Substitutions in a minibinder against a Bacteroidota glycine transferase

The starting design is a helical minibinder of 81 residues, modelled against a glycine transferase from Bacteroidota.

Target sequence: MANTDAIAVMQPYVFPYIGYFQLINAVDVFVLYDDVNFIKGGWINRNRILLKEEDHTFTISCKKISSFSRINEIEANFTEKDKQKFLKKIEQSYIKAPYFKEAFAVVKEGLNGENQYIAEMCKKSISSVLGYLDIDTKLTVSSVEFSDTLGMGRADRLIEMTKRSGKSMYINVIGGKELYDKEYFEQNGVELSFIKSDSTIQYKQFDNDFVPWLSIIDVMMFNSKEEIKQMLTQYTLI

Starting binder: MTEEEKELLEKIDKLFEETLKLFAKLAEENPLNAEVLMLGFYEDVSDYFDKMGISKKKLAKEFDKIHDKKMEKYEKLVEER

In silico complex, binder last:
Amino acid sequence: MANTDAIAVMQPYVFPYIGYFQLINAVDVFVLYDDVNFIKGGWINRNRILLKEEDHTFTISCKKISSFSRINEIEANFTEKDKQKFLKKIEQSYIKAPYFKEAFAVVKEGLNGENQYIAEMCKKSISSVLGYLDIDTKLTVSSVEFSDTLGMGRADRLIEMTKRSGKSMYINVIGGKELYDKEYFEQNGVELSFIKSDSTIQYKQFDNDFVPWLSIIDVMMFNSKEEIKQMLTQYTLI
Amino acid sequence: MTEEEKELLEKIDKLFEETLKLFAKLAEENPLNAEVLMLGFYEDVSDYFDKMGISKKKLAKEFDKIHDKKMEKYEKLVEER
Repeated sequence: MANTDAIAVMQPYVFPYIGYFQLINAVDVFVLYDDVNFIKGGWINRNRILLKEEDHTFTISCKKISSFSRINEIEANFTEKDKQKFLKKIEQSYIKAPYFKEAFAVVKEGLNGENQYIAEMCKKSISSVLGYLDIDTKLTVSSVEFSDTLGMGRADRLIEMTKRSGKSMYINVIGGKELYDKEYFEQNGVELSFIKSDSTIQYKQFDNDFVPWLSIIDVMMFNSKEEIKQMLTQYTLI
Repeated sequence: MTEEEKELLEKIDKLFEETLKLFAKLAEENPLNAEVLMLGFYEDVSDYFDKMGISKKKLAKEFDKIHDKKMEKYEKLVEER
């Protein structure tokens, strides 16, 4: 895959689904979109793992949230006690997985240090996985590098970020076809592509029927680093 | 609450319902699709407030009620997939 000269922009998520890492791996620069609205009941502070070989959602509690709070304004309610409880849950769920030792170390590293803001927790979880998978994409943060663009329309802001980063292509997850028009991007000097994960990505979990779309945590528990690196390329650009 | 504010909340409720229909169409392929649709929803809502000159802070509690009810419906759609 040609992975030069591209940027992607997406909200930060805690230990996201492997498709998020496919997107990061596909670009030279990735922007954590932390100055847009927090999505209550979405996946920024929640994800899915196995527990007793079934789908289980975990939630990182957040302090008081206004419906119109930006992601970077949201404080996590995640004490050291909460951290140890979470790690115990991961251990309980995955202690018998073939790559537990390696994957658990990545999870612990992703929660290391201060956990005051949900956006920073998401960034640390993503960074820990990138380090493990040897992904060298440059991570940036919209509130830090692009705050002066907040008043722009949504497509125009993405175009501006692309140009300012010195890139010619913007890549979005496939759902973005509902929001963004390739012709408009091209008229403004930016190629727009959409990433679609290969629906054939499966792997052996425990003795259960495969549960798809879980956190990267699950993927790391059941697959070697090299197997995961191969999965990172199992997509198409359209 | 003014009649204008009530009208705004009804438009938001309708927009959210339309967003959930698009979610049902797209979410079968990838859980990230719903997050992209919700980004678009919030931007459209912000435009509604701006065009009507109504403060988001003023209606935050009423918006929360609509949001929580619709997100409960959204969660059931995810579970049924």

The binder's second helix makes most of the contacts, lying against the target's Met10, Tyr13, Tyr17, Trp43 and Val173 and reaching Arg154. Its third helix meets the target loops bearing Lys40, Ser67 and Phe68. All structures and outcomes here come from computation, not experiment. Each candidate is compared with the parent sequence, meaning the best design so far, and substitutions are always in the binder.

The first candidate combines Glu35 to Ser, Leu39 to Gly and Phe63 to His. On the target, Glu35 touches Tyr13 and Trp43, Leu39 touches Tyr33 and Val36, and Phe63 touches Ser67 and Phe68. With these substitutions, the complex is predicted to be far less stable. No reliable binding position emerges, perhaps because several patches lose packing at once.

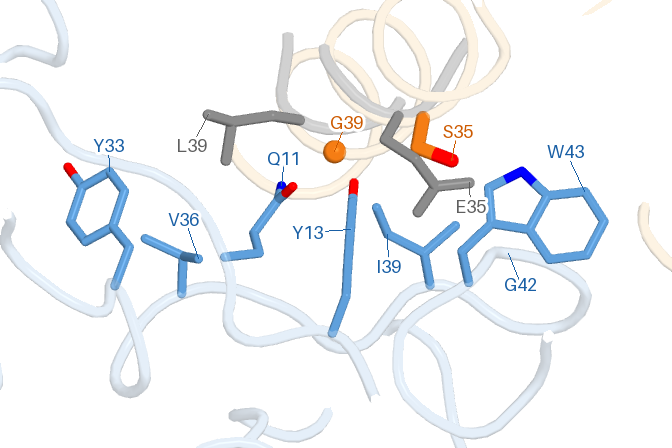
Glu35 to Ser and Leu39 to Gly near the target's Tyr13, Tyr33 and Trp43, with old side chains gray, new ones orange and target residues blue. Only one of the repeated predictions is pictured each time, with dashes for its possible hydrogen bonds; the text counts only contacts that most of the models share.

The next candidate changes only Glu35, the neighbor of the target's Tyr13 and Trp43, to Met. This is probably a better binder, by prediction, and it becomes the parent sequence. Met35 keeps both aromatic contacts, adds the target's Met10 and Gln11, and hydrogen bonds to Gln11 through its backbone. A flexible, uncharged side chain likely suits this largely nonpolar pocket better than a carboxylate, which is costly to remove from water.

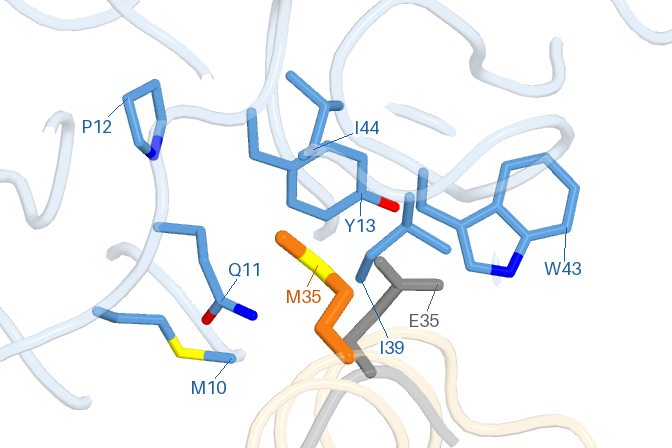
Glu35 to Met among the target's Met10, Gln11, Tyr13 and Trp43.

Phe49 to Trp enlarges a ring that rests on the target's Phe68. The binder bearing it is predicted to underperform the parent sequence. Trp49 still meets Phe68, but binder Leu22 and Val36 lose the target's Glu178 and Leu179, so the extra bulk may shift how the binder sits.

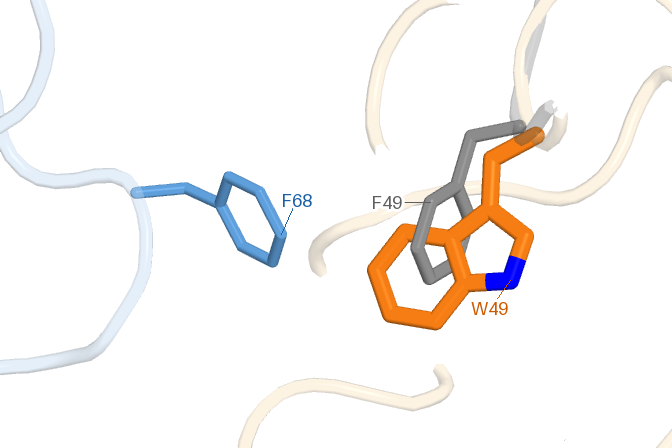
Phe49 to Trp beside the target's Phe68.

Glu29 to Thr, Asn30 to Tyr and His67 to Asp come together. Glu29 and Asn30 touch the target's Trp213, and His67 lies against its Lys40. Of the two sequences, the parent is the better predicted binder by a wide margin. Thr29 keeps Trp213, Tyr30 finds no lasting partner, and Asp67 trades Lys40 for a hydrogen bond to the target's Gly41 backbone. Either lost contact could contribute.

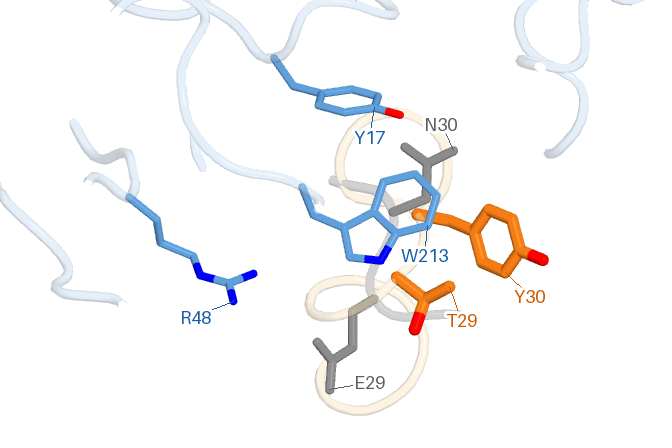
Asn30 to Tyr and Glu29 to Thr near the target's Tyr17, Arg48 and Trp213.

Another candidate carries Asn30 to Gln, Met35 to Phe and Asp68 to Ser. Asn30 touches the target's Trp213, Met35 fills the pocket by Tyr13 and Trp43, and Asp68 forms a salt bridge with target Lys40. This variant is expected to be a much weaker binder, and it cannot be placed on the target with confidence. A rigid ring may fit the pocket poorly, and serine cannot replace the charge pair, but these effects are not separated.

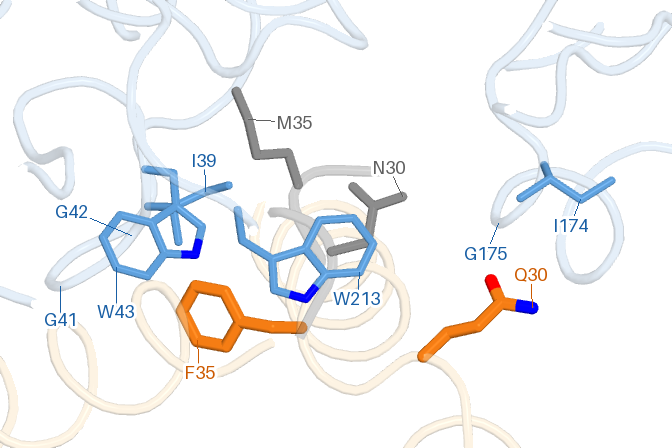
Met35 to Phe and Asn30 to Gln, overlaid on the earlier design's pose near the target's Ile39, Trp43 and Trp213.

Val36 to Arg puts a long, charged side chain where valine touches the target's Val173 and Leu179. The modelled interaction keeps about the strength of the parent sequence, which is retained. Arg36 still meets Val173 and hydrogen bonds to the target's Tyr170, Asn172 and Val9 backbone. Those gains may be offset by the cost of burying a charge and by binder Gly40 losing its hydrogen bond to target Arg154.

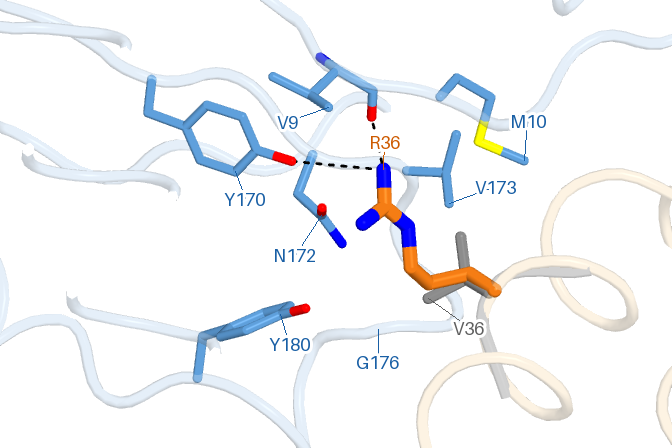
Val36 to Arg among the target's Val9, Tyr170, Asn172 and Val173.

Met71 to Glu alters a residue that only grazes the target's Lys40 and Gly41. Assuming the binder acquires it, the complex is predicted to be less stable. Glu71 forms no persistent contact, even with that lysine. Packing shifts elsewhere, but the local contacts do not explain the decline.

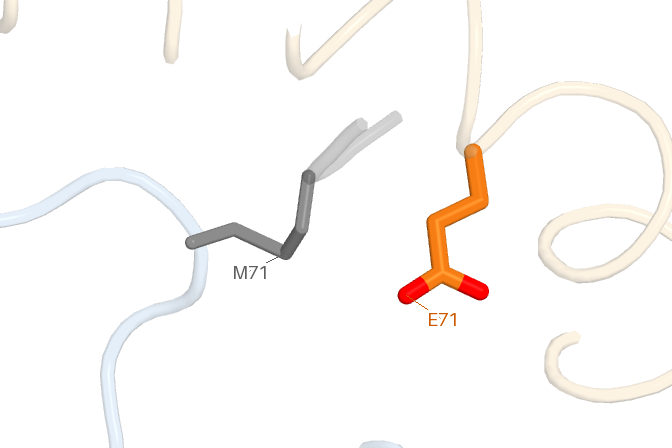
Met71 to Glu, with the old binder overlaid on the new pose and no target residue near enough to draw.

Leu32 to Ala is tried with Lys56 to Glu and Asp64 to Asn. Leu32 nestles among the target's Met10, Tyr13, Tyr17, Gly19, Tyr20 and Val173, while Lys56 touches its Phe68 and Asp64 bonds to its Lys40 and Ser67. The prediction marks this as a far worse binder. Ala32 retains only Tyr17, Glu56 stays on Phe68, and Asn64 loses both partners. The missing salt bridge is a plausible cause, though the reduced packing could also matter.

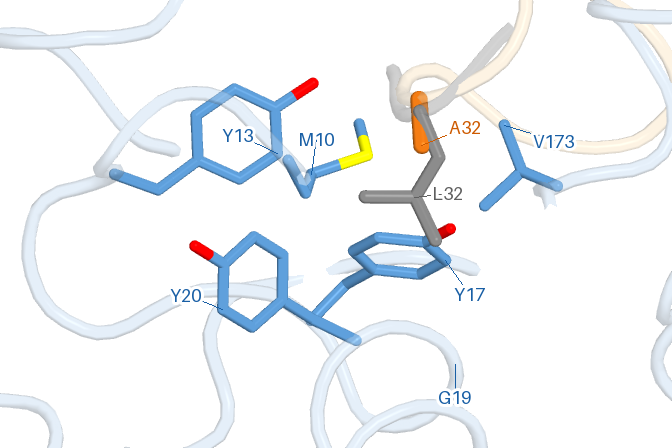
Leu32 to Ala among the target's Met10, Tyr13, Tyr17, Tyr20 and Val173.

Asn30 to Arg, Pro31 to Tyr and Leu32 to Ser rework the entry to the second helix. Asn30 touches the target's Trp213, Pro31 fits among its Tyr13, Tyr17, Trp43 and Trp213, and Leu32 occupies the adjoining hydrophobic pocket. The binder bearing them falls short of the parent sequence in the prediction. Arg30 has no steady partner, Tyr31 merely brushes target Trp43 and Arg48, and Ser32 touches Tyr17 and makes a backbone hydrogen bond to Tyr13. Losing proline, which suits both a helix start and aromatic neighbors, may be costly.

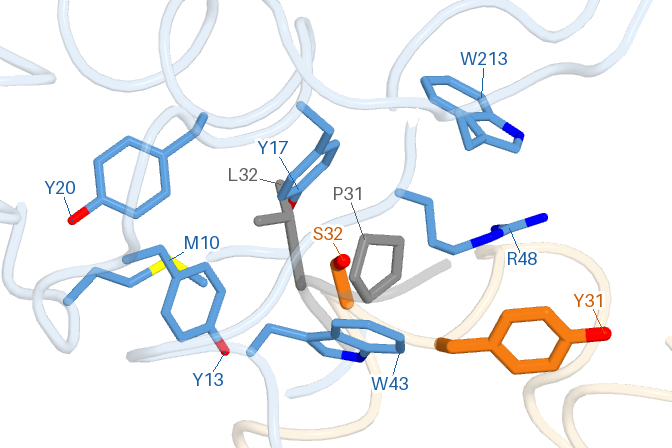
Leu32 to Ser and Pro31 to Tyr near the target's Tyr13, Tyr17, Trp43 and Trp213.

The next candidate joins Ala34 to Val, Met35 to Glu and Val45 to Ile. Ala34 skims the target's Trp43, Met35 sits in the pocket beside it, and Val45 touches target Phe68. Of the two sequences, the parent is predicted to bind far better. Val34 makes no stable contact, and Ile45 stays on Phe68. Glu35 hydrogen bonds to the target's Gln11 and Trp43 backbone but gives up Met10. Since this reverses a gain seen in isolation, it probably explains part of the loss.

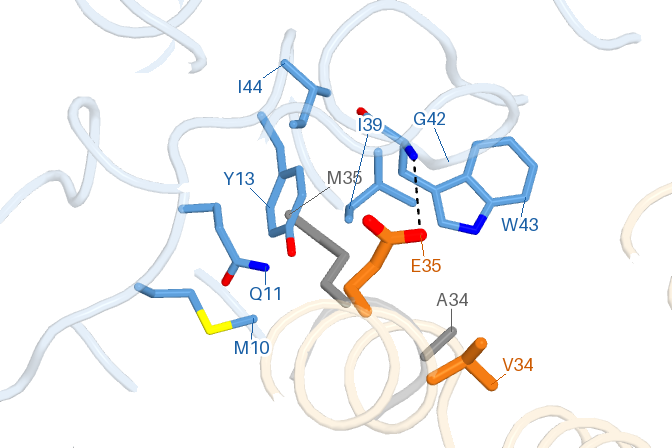
Met35 to Glu and Ala34 to Val near the target's Met10, Gln11, Tyr13 and Trp43.

Leu39 to Thr accompanies Asp44 to Ala and Asp68 to Ala. Leu39 lies on the target's Gln11, Tyr33 and Val36, and the aspartates pair with its Arg154 and Lys40, respectively. Built from the parent sequence, this variant is computed to be much the weaker binder. Thr39 hydrogen bonds to Gln11 but loses the other packing, and neither alanine holds a contact. The new bond likely cannot repay the lost salt bridges and nonpolar surface.

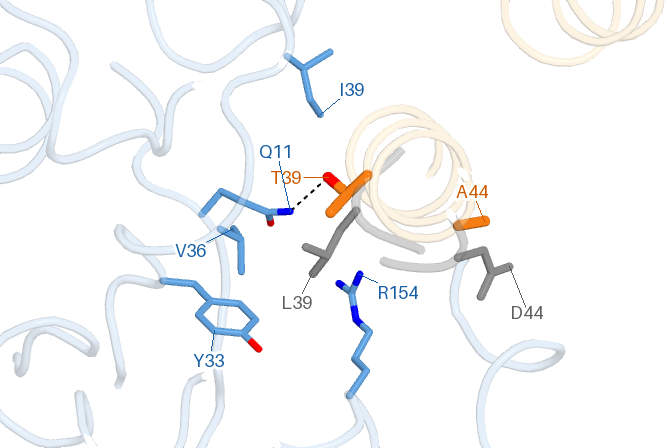
Leu39 to Thr and Asp44 to Ala near the target's Gln11, Tyr33, Val36 and Arg154.

Val36 to Leu, Asp64 to Ser and His67 to Gln form another candidate. Val36 touches the target's Val173 and Leu179, Asp64 bonds to its Lys40 and Ser67, and His67 rests on that lysine. The modelled interaction loses a great deal of strength. Leu36 keeps the same partners, and Gln67 stays on Lys40 while hydrogen bonding to Ser67. Ser64 offers Lys40 only a hydrogen bond, which makes the lost charge a reasonable suspect.

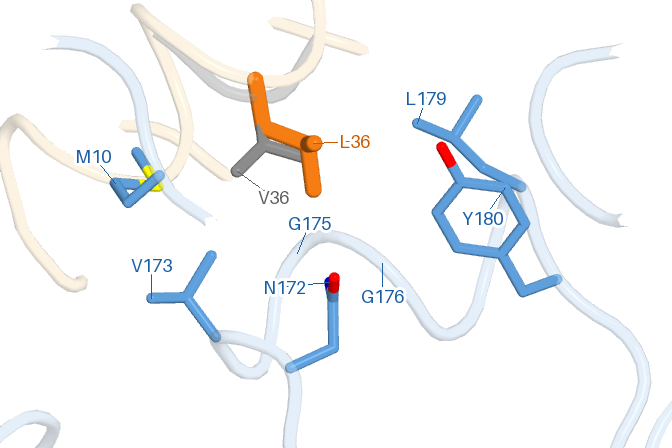
Val36 to Leu near the target's Met10, Val173 and Leu179.

Gly40 to Ala adds a methyl group where the binder's backbone hydrogen bonds to the target's Arg154. With this substitution, the complex is expected to be about as stable as before, so the parent sequence stands. Ala40 touches target Leu179, but the backbone bond disappears and binder Val36 leaves Leu179, suggesting an even trade.

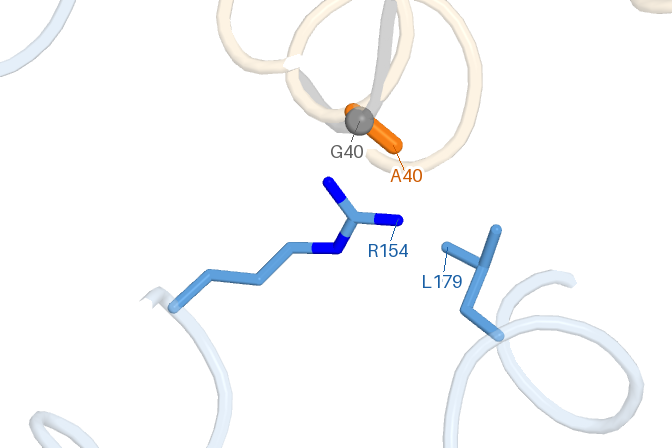
Gly40 to Ala near the target's Arg154 and Leu179.

Phe63 to Tyr adds a hydroxyl to a ring lying against the target's Ser67 and Phe68. The prediction points to a neutral change, and it is not carried forward. Tyr63 has the same neighbors and makes no hydrogen bond to the target, so the ring probably does the work in both.

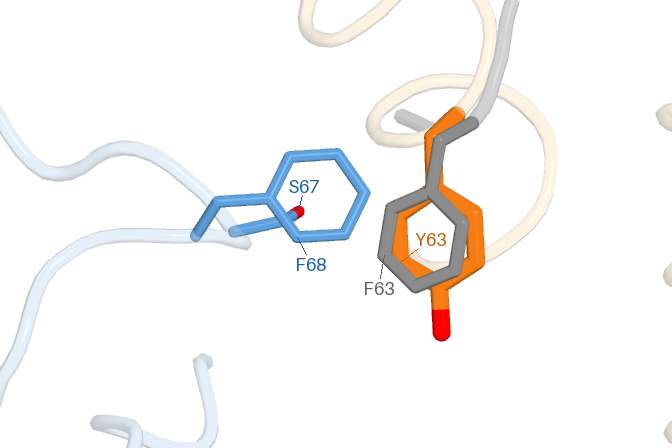
Phe63 to Tyr beside the target's Ser67 and Phe68.

Met35 to Leu is paired with Phe63 to Ala and Asp64 to His. Met35 occupies the pocket at the target's Tyr13 and Trp43, Phe63 covers its Ser67 and Phe68, and Asp64 bonds to its Lys40 and Ser67. The binder bearing them is predicted to do far worse than the parent sequence, and its placement is uncertain. Removing a ring and a charge side by side may loosen the third helix, so leucine cannot be judged separately.

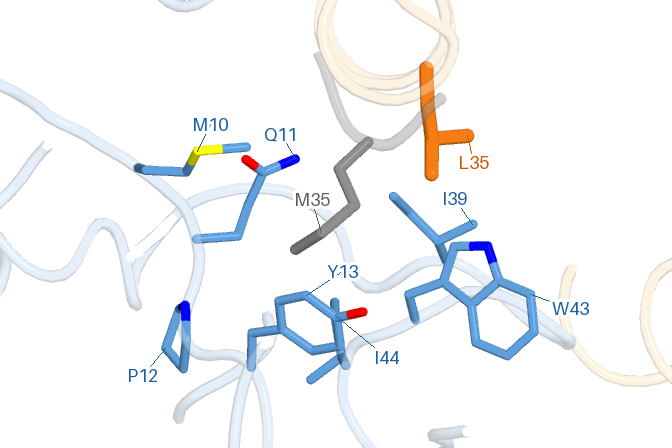
Met35 to Leu, overlaid on the earlier design's pose among the target's Met10, Tyr13 and Trp43.

Leu32 to Ser now appears with Ala60 to Glu and Asp64 to Glu. Leu32 fills the pocket around the target's Tyr17, Ala60 hardly reaches its Ser67 and Phe68, and Asp64 bonds to its Lys40 and Ser67. Of the two sequences, the better predicted binder is the variant, which becomes the parent sequence. Ser32 still touches target Met10, Tyr17 and Val173. Glu60 hydrogen bonds to target Ser66 and lies against Phe68, while Glu64 keeps its partners and adds a bond to the Ser67 backbone. The glutamates' reach may outweigh the smaller residue at position 32, though none of these substitutions is tested alone.

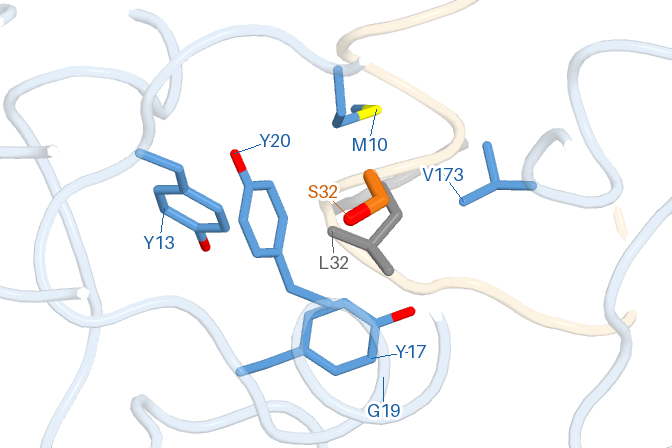
Leu32 to Ser among the target's Met10, Tyr17, Tyr20 and Val173.

A further candidate carries Asn30 to Gly, Glu43 to Gln and Lys57 to Trp. In the new parent, Asn30 hydrogen bonds to the target's Tyr17, Glu43 forms a salt bridge with its Arg154, and Lys57 has no regular partner. This variant is predicted to be the stronger binder and is kept. Gly30 only brushes target Tyr17 and Trp213, Gln43 rests on Arg154 without the charge pair, and Trp57 reaches Phe68. Binder Glu29 gains the target's Ile174 and Lys196, although Met35 loses some packing. The added aromatic contact and a more accommodating loop may both help.

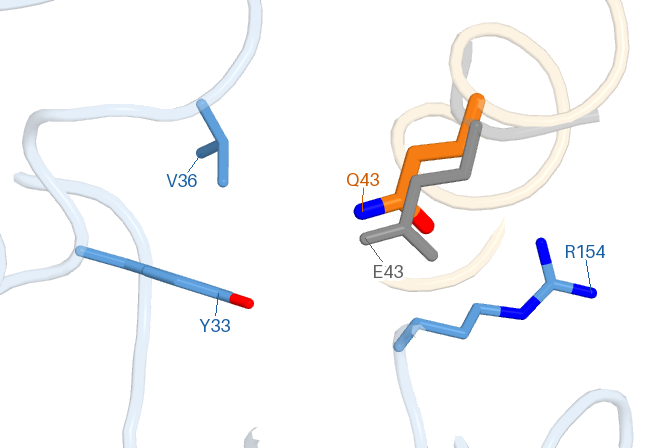
Glu43 to Gln near the target's Tyr33, Val36 and Arg154.

That variant is the best design overall, with a confidently modelled interface and far better predicted binding than the start. It carries Asn30 to Gly, Leu32 to Ser, Glu35 to Met, Glu43 to Gln, Lys57 to Trp, Ala60 to Glu and Asp64 to Glu.

Final binder: MTEEEKELLEKIDKLFEETLKLFAKLAEEGPSNAMVLMLGFYQDVSDYFDKMGISKWKLEKEFEKIHDKKMEKYEKLVEER

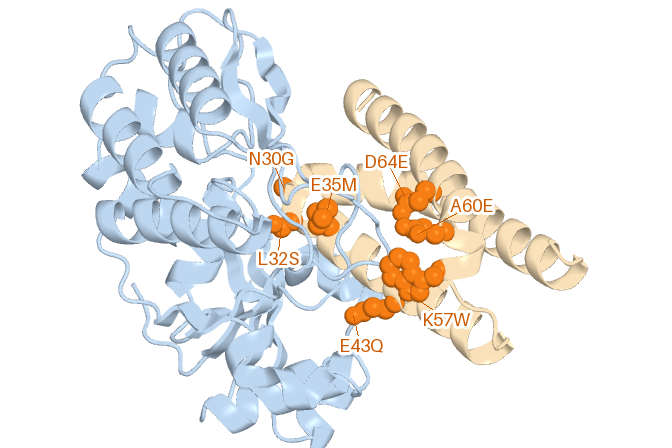
The final complex, with the target pale blue, the binder pale orange and side chains that differ from the start shown as orange spheres.

For this target, the predictions favor a second helix that offers nonpolar side chains to the surface around the target's Tyr13 and Trp43. Methionine at binder position 35 has the clearest support, as the only gain isolated by a single substitution. Pro31 and Leu39 appear worth keeping, whereas position 32 can take serine in a suitable background and position 36 tolerates arginine. Around the target's Phe68, the predictions favor Phe at binder position 49 and Phe or Tyr at 63, with Trp57 and Glu60 belonging to improved combinations.

They also favor acidic residues at binder position 44, facing the target's Arg154, and at 64 and 68, near its Ser67 and Lys40. Every candidate that removes one of those charges has much weaker predicted binding, though always alongside other substitutions, and Glu64 ends up holding only the Ser67 backbone. The charge at binder position 43 seems dispensable. Besides neutralizing the other acids, the changes to avoid are glutamate at 35 or 71, tryptophan at 49, and stripping several packing side chains at once.